The target is the IRS-type PTB domain of human insulin receptor substrate 2.

Target sequence: YREVWQVNLKPKGLGQSKNLTGVYRLCLSARTIGFVKLNCEQPSVTLQLMNIRRCGHSDSFFFIEVGRSAVTGPGELWMQADDSVVAQNIHETILEAMKALKELF

Starting minibinder sequence: EELLIFFMYDADNDEYYLEAYIADISGDPVSVTFEIIEEEGNLLRLELYIYDEDGNLIATYDVYYRRRQ

Predicted structure:
Amino acid sequence: YREVWQVNLKPKGLGQSKNLTGVYRLCLSARTIGFVKLNCEQPSVTLQLMNIRRCGHSDSFFFIEVGRSAVTGPGELWMQADDSVVAQNIHETILEAMKALKELF
Amino acid sequence: EELLIFFMYDADNDEYYLEAYIADISGDPVSVTFEIIEEEGNLLRLELYIYDEDGNLIATYDVYYRRRQ
Repeated sequence: YREVWQVNLKPKGLGQSKNLTGVYRLCLSARTIGFVKLNCEQPSVTLQLMNIRRCGHSDSFFFIEVGRSAVTGPGELWMQADDSVVAQNIHETILEAMKALKELF
Repeated sequence: EELLIFFMYDADNDEYYLEAYIADISGDPVSVTFEIIEEEGNLLRLELYIYDEDGNLIATYDVYYRRRQ
């Protein structure tokens, strides 16, 4: 993985509907983000960056919305980072990865 | 009950915008407009205008935002 963060997935949107709640490692690769439980080696879910429709951050919160091509189906994942600096770093790093994919020729 | 201001990116339109939630993240977003009233390097001072669904101004905030880069 290029970057790894610890996040707390909230019981909202896909977190509720897919039972993706609690503390995870958010793992960024060149084309994907994976959510891995702390005591597991395999991701519970892996999402393609190209399937992210929108994302945002506020205070310690980070948010993504994925489209219907995502493995989870369409929906939102809401999560809380350790603090606002980490949440902003997650958002801006994922934005850089998303834009890098769009610029591949 | 607190106001959360989200800095949002819309990948479909390649646009940045703000959303606000009056409660925690479980509530519906409200309409937000803003103006940049000062900019010093990576630090922005914003004045936010919060509107309800009927278009009535319900709050005004001064917020500081620091860009990472």

Every structure and effect described here is computed, not measured.

With F6S and M8Q, the binder likely ranks below the starting design, which stays the incumbent. Both positions lie on the binder's first strand, where F6 rests against target H57, S58, F61 and W78, and M8 against target R54, C55, G56 and F63. The variant cannot be placed reliably on the target. Polar serine and glutamine are presumably poor substitutes for hydrophobic side chains on this partly aromatic surface.

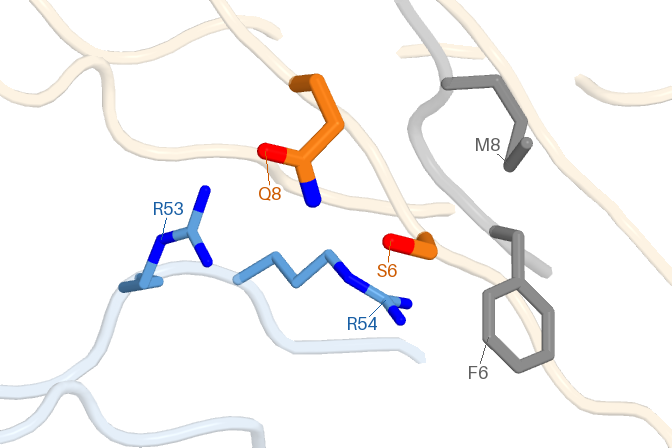
F6S and M8Q near target R53 and R54, with the old binder laid onto the new pose, old side chains gray, new ones orange and target residues blue. Throughout, dashed lines are the polar contacts of just the one model drawn; only those that persist from model to model count as bonds in the text.

T60I with Y65H probably makes a better binder. Both swaps are on the sixth strand. Position 60 has no lasting contact before or after, and H65 gives up the light touch that Y65 has on target H57 and E92. Binder M8 also loses target G56, so the contacts do not explain the gain. This variant becomes the incumbent.

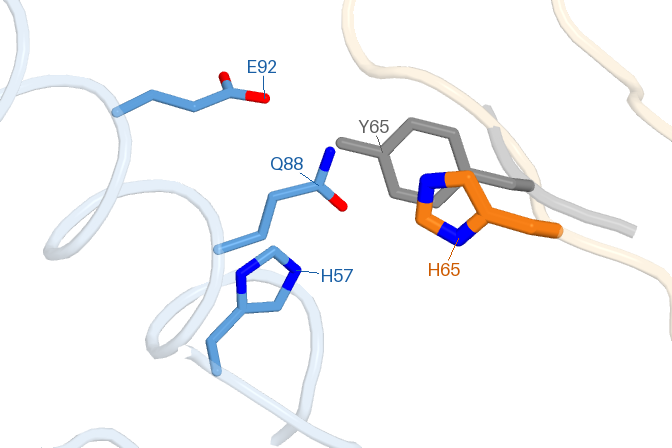
Y65H with target H57, Q88 and E92.

Bottom line on P29I and E35D: poorer predicted binding. In the incumbent, neither P29 on the third strand nor E35 on the fourth keeps contact with the target, and the variant's placement is uncertain. An effect on the binder's own sheet is possible, but the contacts offer no explanation. The pair is dropped.

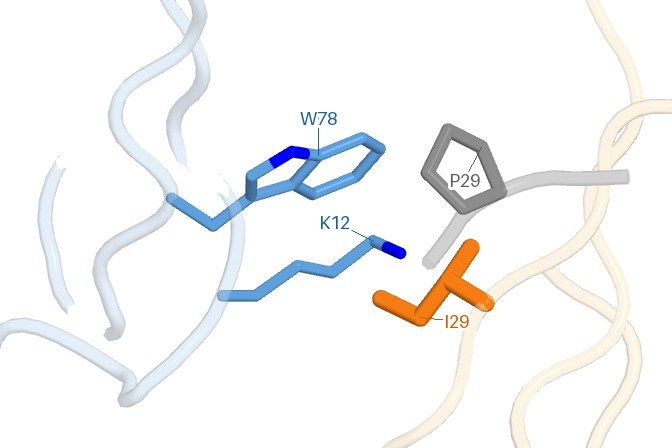
P29I near target K12 and W78, with the old binder laid onto the new pose.

With I5S and I25T, the binder likely ranks far below the incumbent, which stands. Binder I5, on the first strand, makes a backbone hydrogen bond to target S58. Loop residue I25 makes one to target K12 and nestles against K12, F61 and W78. No dependable pose emerges for the variant. Smaller, polar side chains may weaken the packing on the target's aromatic rings or within the binder itself.

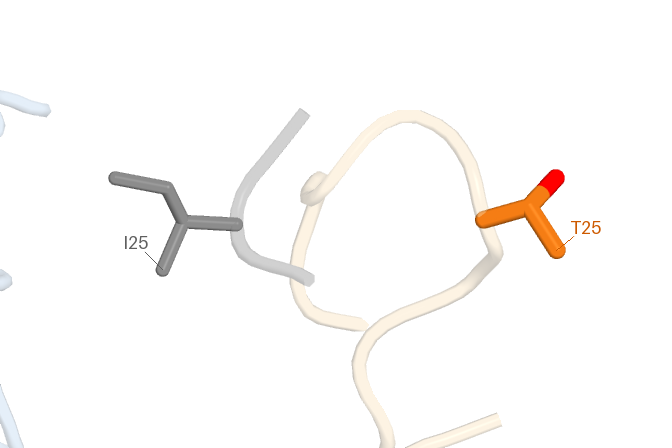
I25T, with the old binder laid onto the new pose and no target residue close enough to draw.

G55D with R68K is probably a worse binder, and neither loop swap is kept. Binder position 55 stays out of the interface. R68 hydrogen-bonds to target N89 and lies against E92, whereas K68 turns to target Q88. Despite some new packing elsewhere, binder I25 loses its bond to target K12 and its hold on F61 and W78, which may account for the decline.

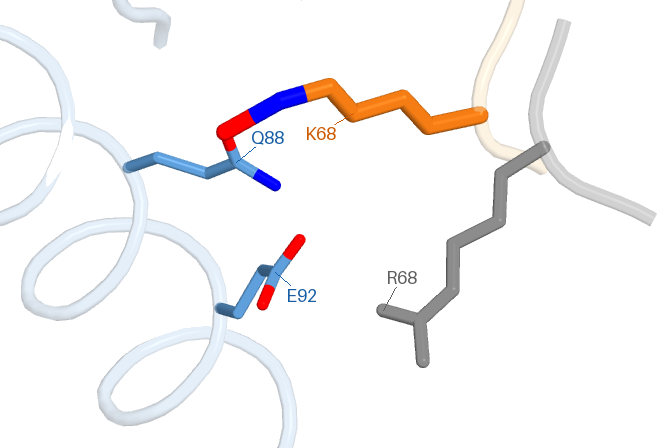
R68K near target Q88 and E92, with the old binder laid onto the new pose.

Bottom line on E2Q, A23L and I37L: predicted binding is about the same. Q2, on the first strand, only grazes target D59, while positions 23 and 37, on the second and fourth strands, remain out of contact. The backbone bond to target K12 passes from binder I25 to P29. Added packing on target G56 may offset lost hydrogen bonds to R54 and K102. The incumbent stays.

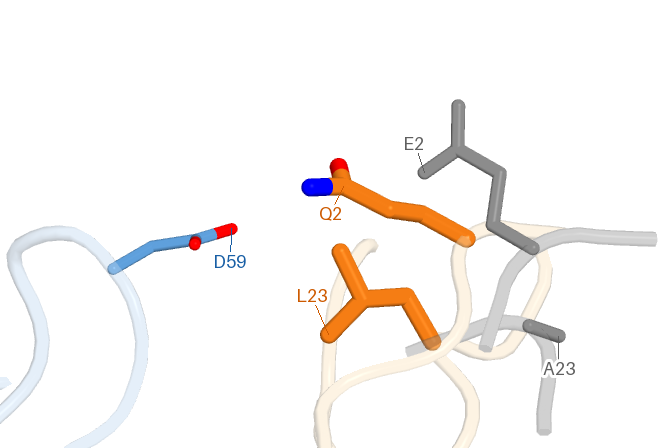
E2Q and A23L with target D59.

With D12V and H65Y, the binder likely ranks below the incumbent. Loop residue D12 forms a salt bridge with target R53, and valine can lean on that arginine but cannot pair with its charge. Binder position 65 has no stable contact either way. The lost bridge is a plausible cause, although H65Y also undoes part of an earlier favorable pair. Both swaps are discarded.

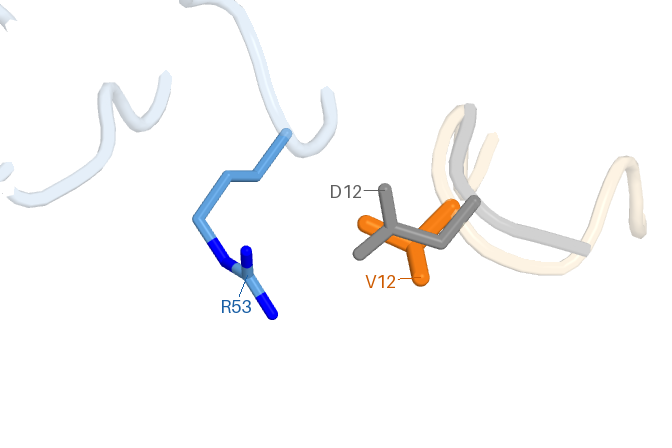
D12V beside target R53.

F7D with P29I probably makes a far better binder, and becomes the incumbent. On the first strand, D7 keeps both the backbone pairing and the packing that F7 has with target H57. On the third, I29 gains a backbone bond to target K12 and settles against K12, F61 and W78, largely taking over from binder I25. Binder F6 and M8 also pick up target G56, and binder R68 gains a backbone bond to target H57. Isoleucine suits a strand and an aromatic patch, but P29I fares poorly alongside E35D, so any benefit appears to depend on the accompanying swap.

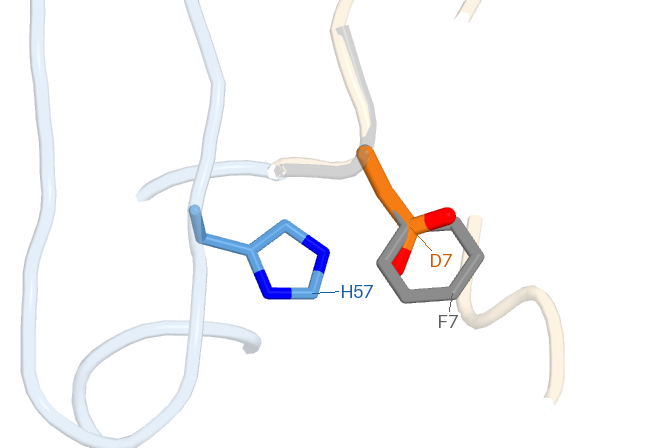
F7D beside target H57.

Bottom line on M8V and I29T: much poorer predicted binding, so the incumbent stays. Binder M8 spans target R54, C55, G56 and F63, while binder I29 covers target K12, F61 and W78. The variant has no trustworthy pose to compare. Valine may be too short to match methionine's reach, and threonine may be too small and polar for the aromatic patch.

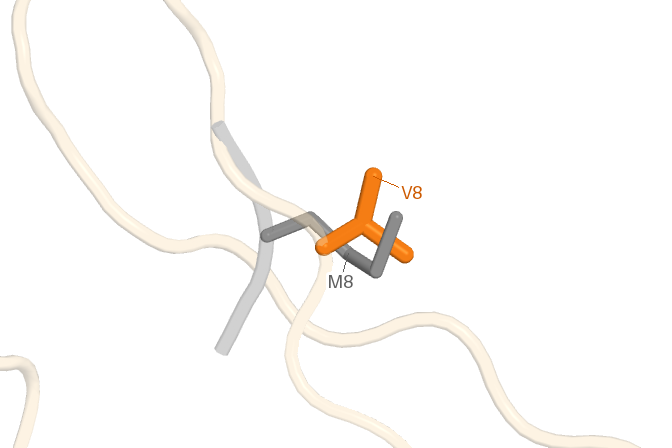
M8V, with the old binder laid onto the new pose and no target residue close enough to draw.

With E2Q, I37L and I58T, the binder likely ranks alongside the incumbent. Q2 gains a hydrogen bond to target D59, while the swaps on the fourth and sixth strands remain outside the interface. Elsewhere, binder Y9 gains a bond to target K102, but binder F6 loses target F63. These shifts seem to cancel, and the variant is set aside.

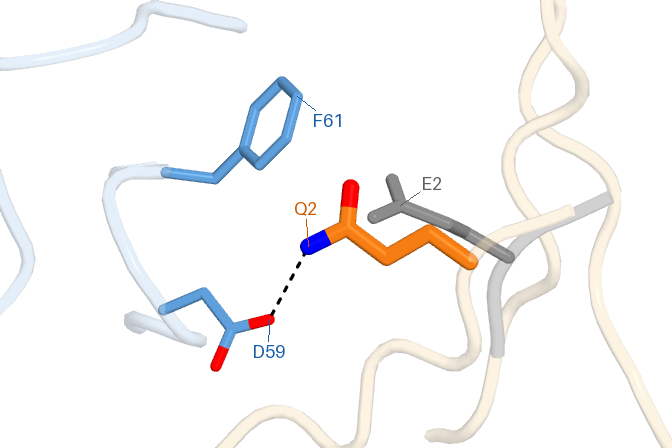
E2Q with target D59 and F61.

The combination of E2Q, I22V and D28N is probably a worse binder and is not kept. Q2 again bonds to target D59, and binder F6 again loses target F63. Positions 22 and 28, on the second and third strands, do not engage the target before or after. Shortening I22 might loosen the binder's fold, but the contacts leave the cause open.

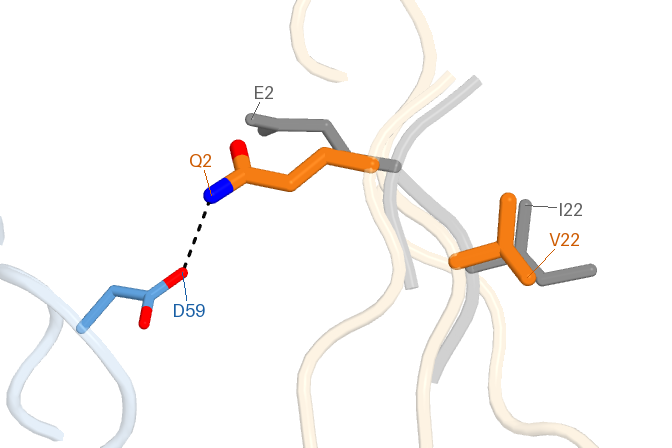
E2Q and I22V with target D59.

Bottom line on I5Q and Q69K: binding is expected to be much poorer, and both are dropped. Binder I5 bonds to target S58 through its backbone, and the terminal Q69 only brushes target E92. The variant's position on the target is unresolved. Both variants with a polar residue at position 5 fare very badly, suggesting that isoleucine supports the first strand, though neither tests it alone.

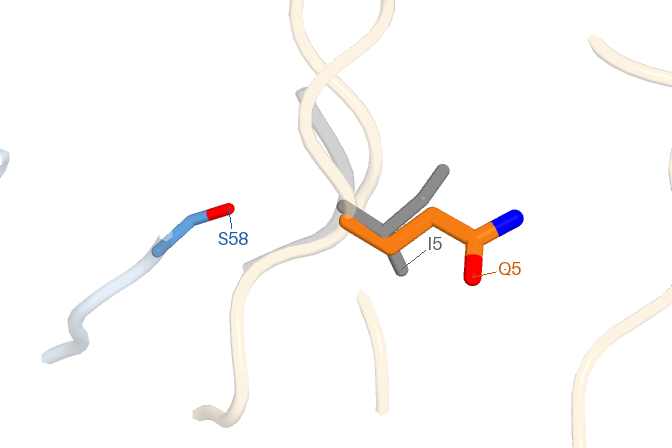
I5Q beside target S58.

With E1Q, D28N and S31P, the binder likely ranks slightly above the incumbent and replaces it. These positions, at the N-terminus and on the third strand, hold no contact with the target in either form. Binder R68 loses its backbone bond to target H57, which does not explain a gain. Reduced negative charge or a stiffer backbone might contribute.

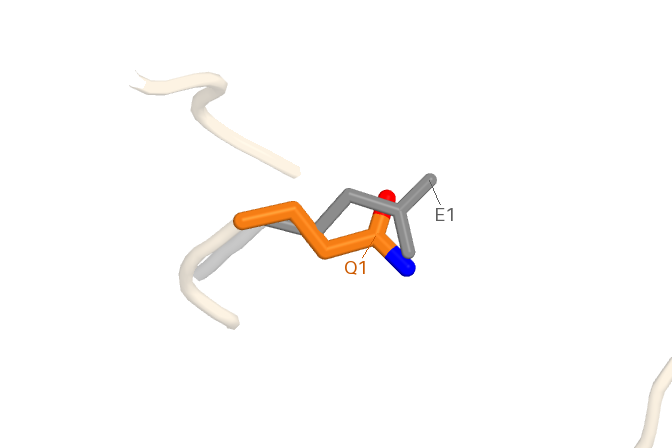
E1Q, with no target residue close enough to draw.

Together, E19N, Y21I and I29Y probably make a far worse binder. On the second strand, N19 loses the salt bridge from E19 to target R54, while I21 still touches target W78 as Y21 does. Y29 keeps none of the contacts that I29 has with target K12, F61 and W78, and binder F6 and M8 lose some packing too. Giving up a charge pair and hydrophobic contact at once plausibly explains the fall. The incumbent stands.

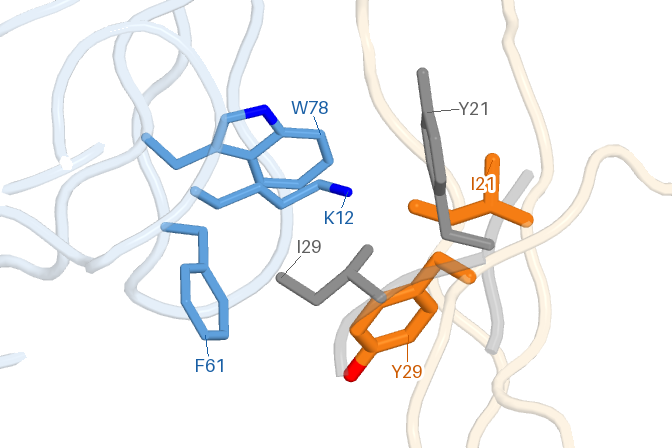
I29Y and Y21I with target K12, F61 and W78.

Bottom line on E2Q and A23L: slightly improved predicted binding, and both are carried forward. In the incumbent, E2 sits near the like charge of target D59, and neutral Q2 offers a hydrogen bond instead. L23 reaches target F61, which alanine does not, as binder I29 lets go of that ring. The same swaps are neutral when combined with I37L on an earlier incumbent, so their small benefit seems to depend on context.

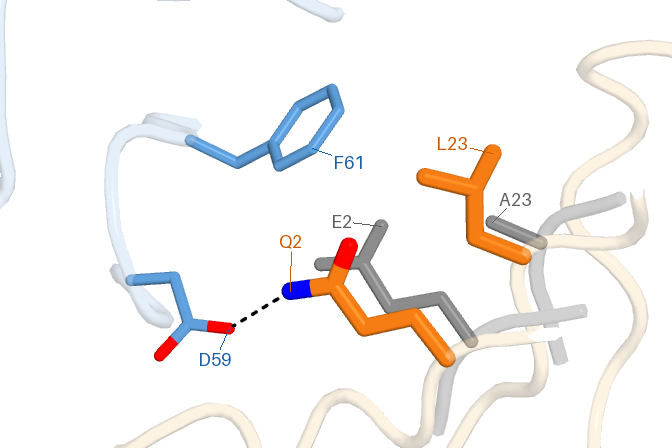
E2Q and A23L with target D59 and F61.

With I25E, E47R and A59D, the binder likely ranks level with the incumbent, which is retained. None of these binder positions, in a loop and on the fifth and sixth strands, engages the target before or after. Position 25 presumably tolerates a charge because binder L23 and I29 now cover the patch it once occupied.

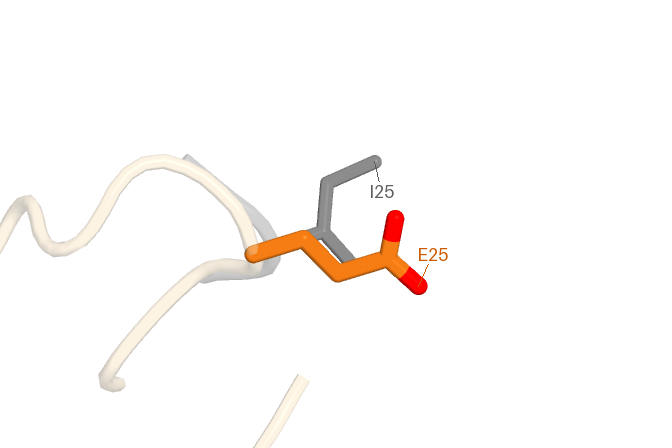
I25E, with no target residue close enough to draw.

Q2D with D7F is probably a far worse binder, and is discarded. D2 loses the hydrogen bond to target D59 and restores a negative charge at that position. F7 keeps the backbone pairing with target H57 and adds packing there, while binder F6 loses target F63. Aspartate arrives at position 7 with a large gain and leaves with a large loss, which suggests that it matters, although no variant isolates it and its contacts do not show why.

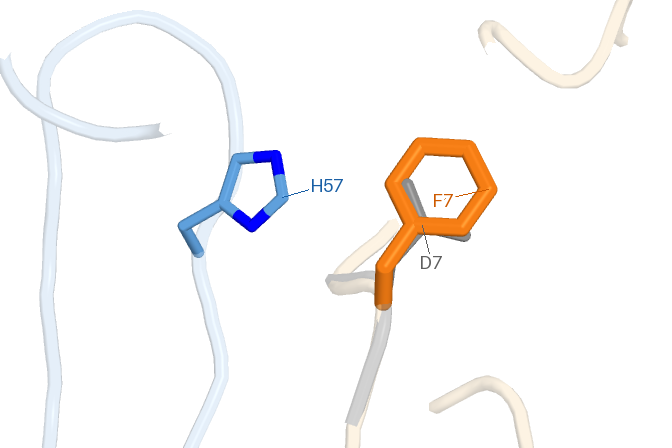
D7F beside target H57.

Bottom line on Y9W and E19W: much poorer predicted binding, so neither is kept. On the first strand, W9 retains the backbone pairing with target C55 and the contact with helix residues L95, M98 and K99, but no longer packs against C55. W19 trades the salt bridge with target R54 for packing on R54, F63 and W78. Backbone bonds to target K102 and K12 also disappear, hinting that the bulky rings disturb the overall fit.

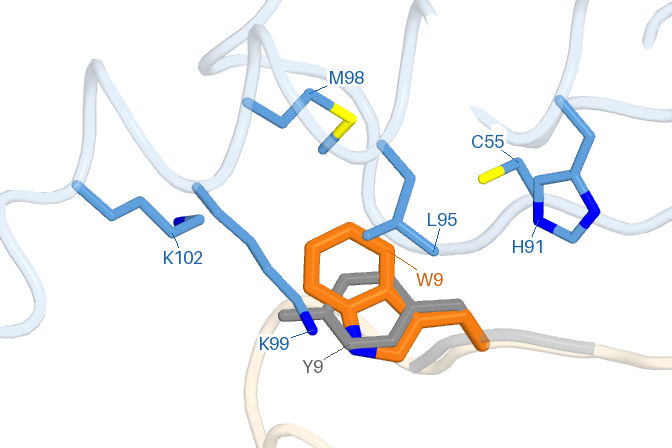
Y9W with target C55, H91, L95, M98, K99 and K102.

With I29P and R68K, the binder likely ranks below the incumbent, which stays. P29 still touches target K12 and W78 but loses the backbone bond to K12, perhaps because proline constrains the chain and lacks an amide hydrogen. K68 lies against target H57 instead of bonding to Q88 as R68 does, and binder L23 loses target F61. Either swap could be responsible.

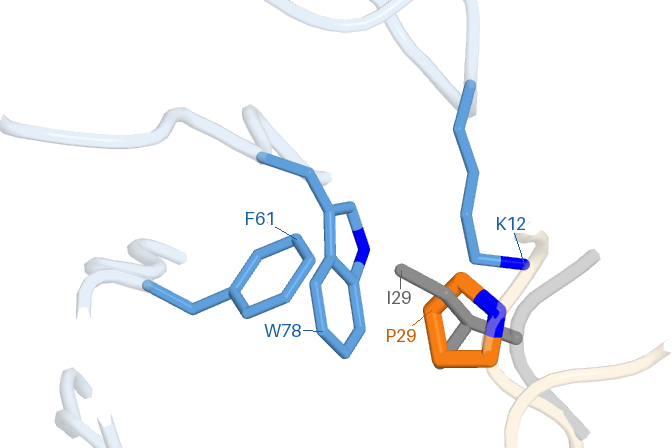
I29P with target K12, F61 and W78.

The best design overall carries E1Q, E2Q, F7D, A23L, D28N, P29I, S31P, T60I and Y65H. It is predicted to bind far better than the start, and its interface is modelled with confidence.

Final sequence: QQLLIFDMYDADNDEYYLEAYILDISGNIVPVTFEIIEEEGNLLRLELYIYDEDGNLIAIYDVYHRRRQ

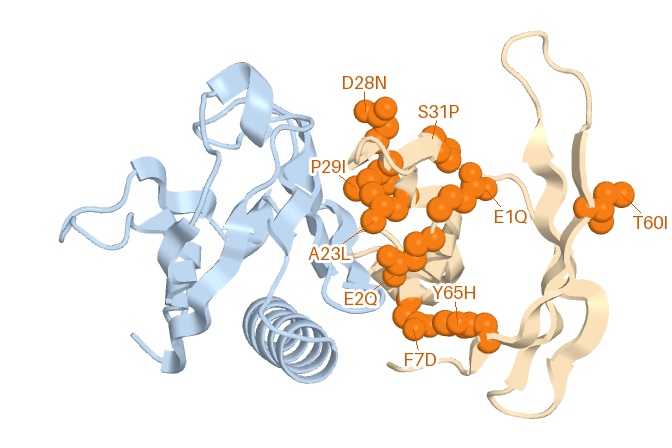
The whole final complex, with the target pale blue, the binder pale orange and side chains that differ from the start as orange spheres.

The predictions favor a binder whose first strand and following loop run along target residues 53 to 58, with backbone bonds from binder I5, D7, Y9 and A11. On that strand, they favor hydrophobic side chains at I5, F6 and M8, the latter two covering the target's sheet around F61, F63 and W78. Tyrosine at binder position 9 reaches the target helix, and aspartate appears preferable to phenylalanine at position 7.

Around this core, the favored design has acidic D12 and E19 facing target R53 and R54, and neutral Q2 beside target D59. Binder Y21, L23 and I29 supply hydrophobic cover for target W78 and F61, with I29 also bonding to target K12. Binder R68 meets target Q88 at the edge of the site.

Because the swaps come in groups, the cautions are inferences. The predictions argue against polar replacements at binder positions 5, 6 and 8, valine at 8, removal of either salt bridge, paired tryptophans at 9 and 19, and lysine at 68. Once I29 is engaged, they also disfavor exchanging it for threonine, tyrosine or proline.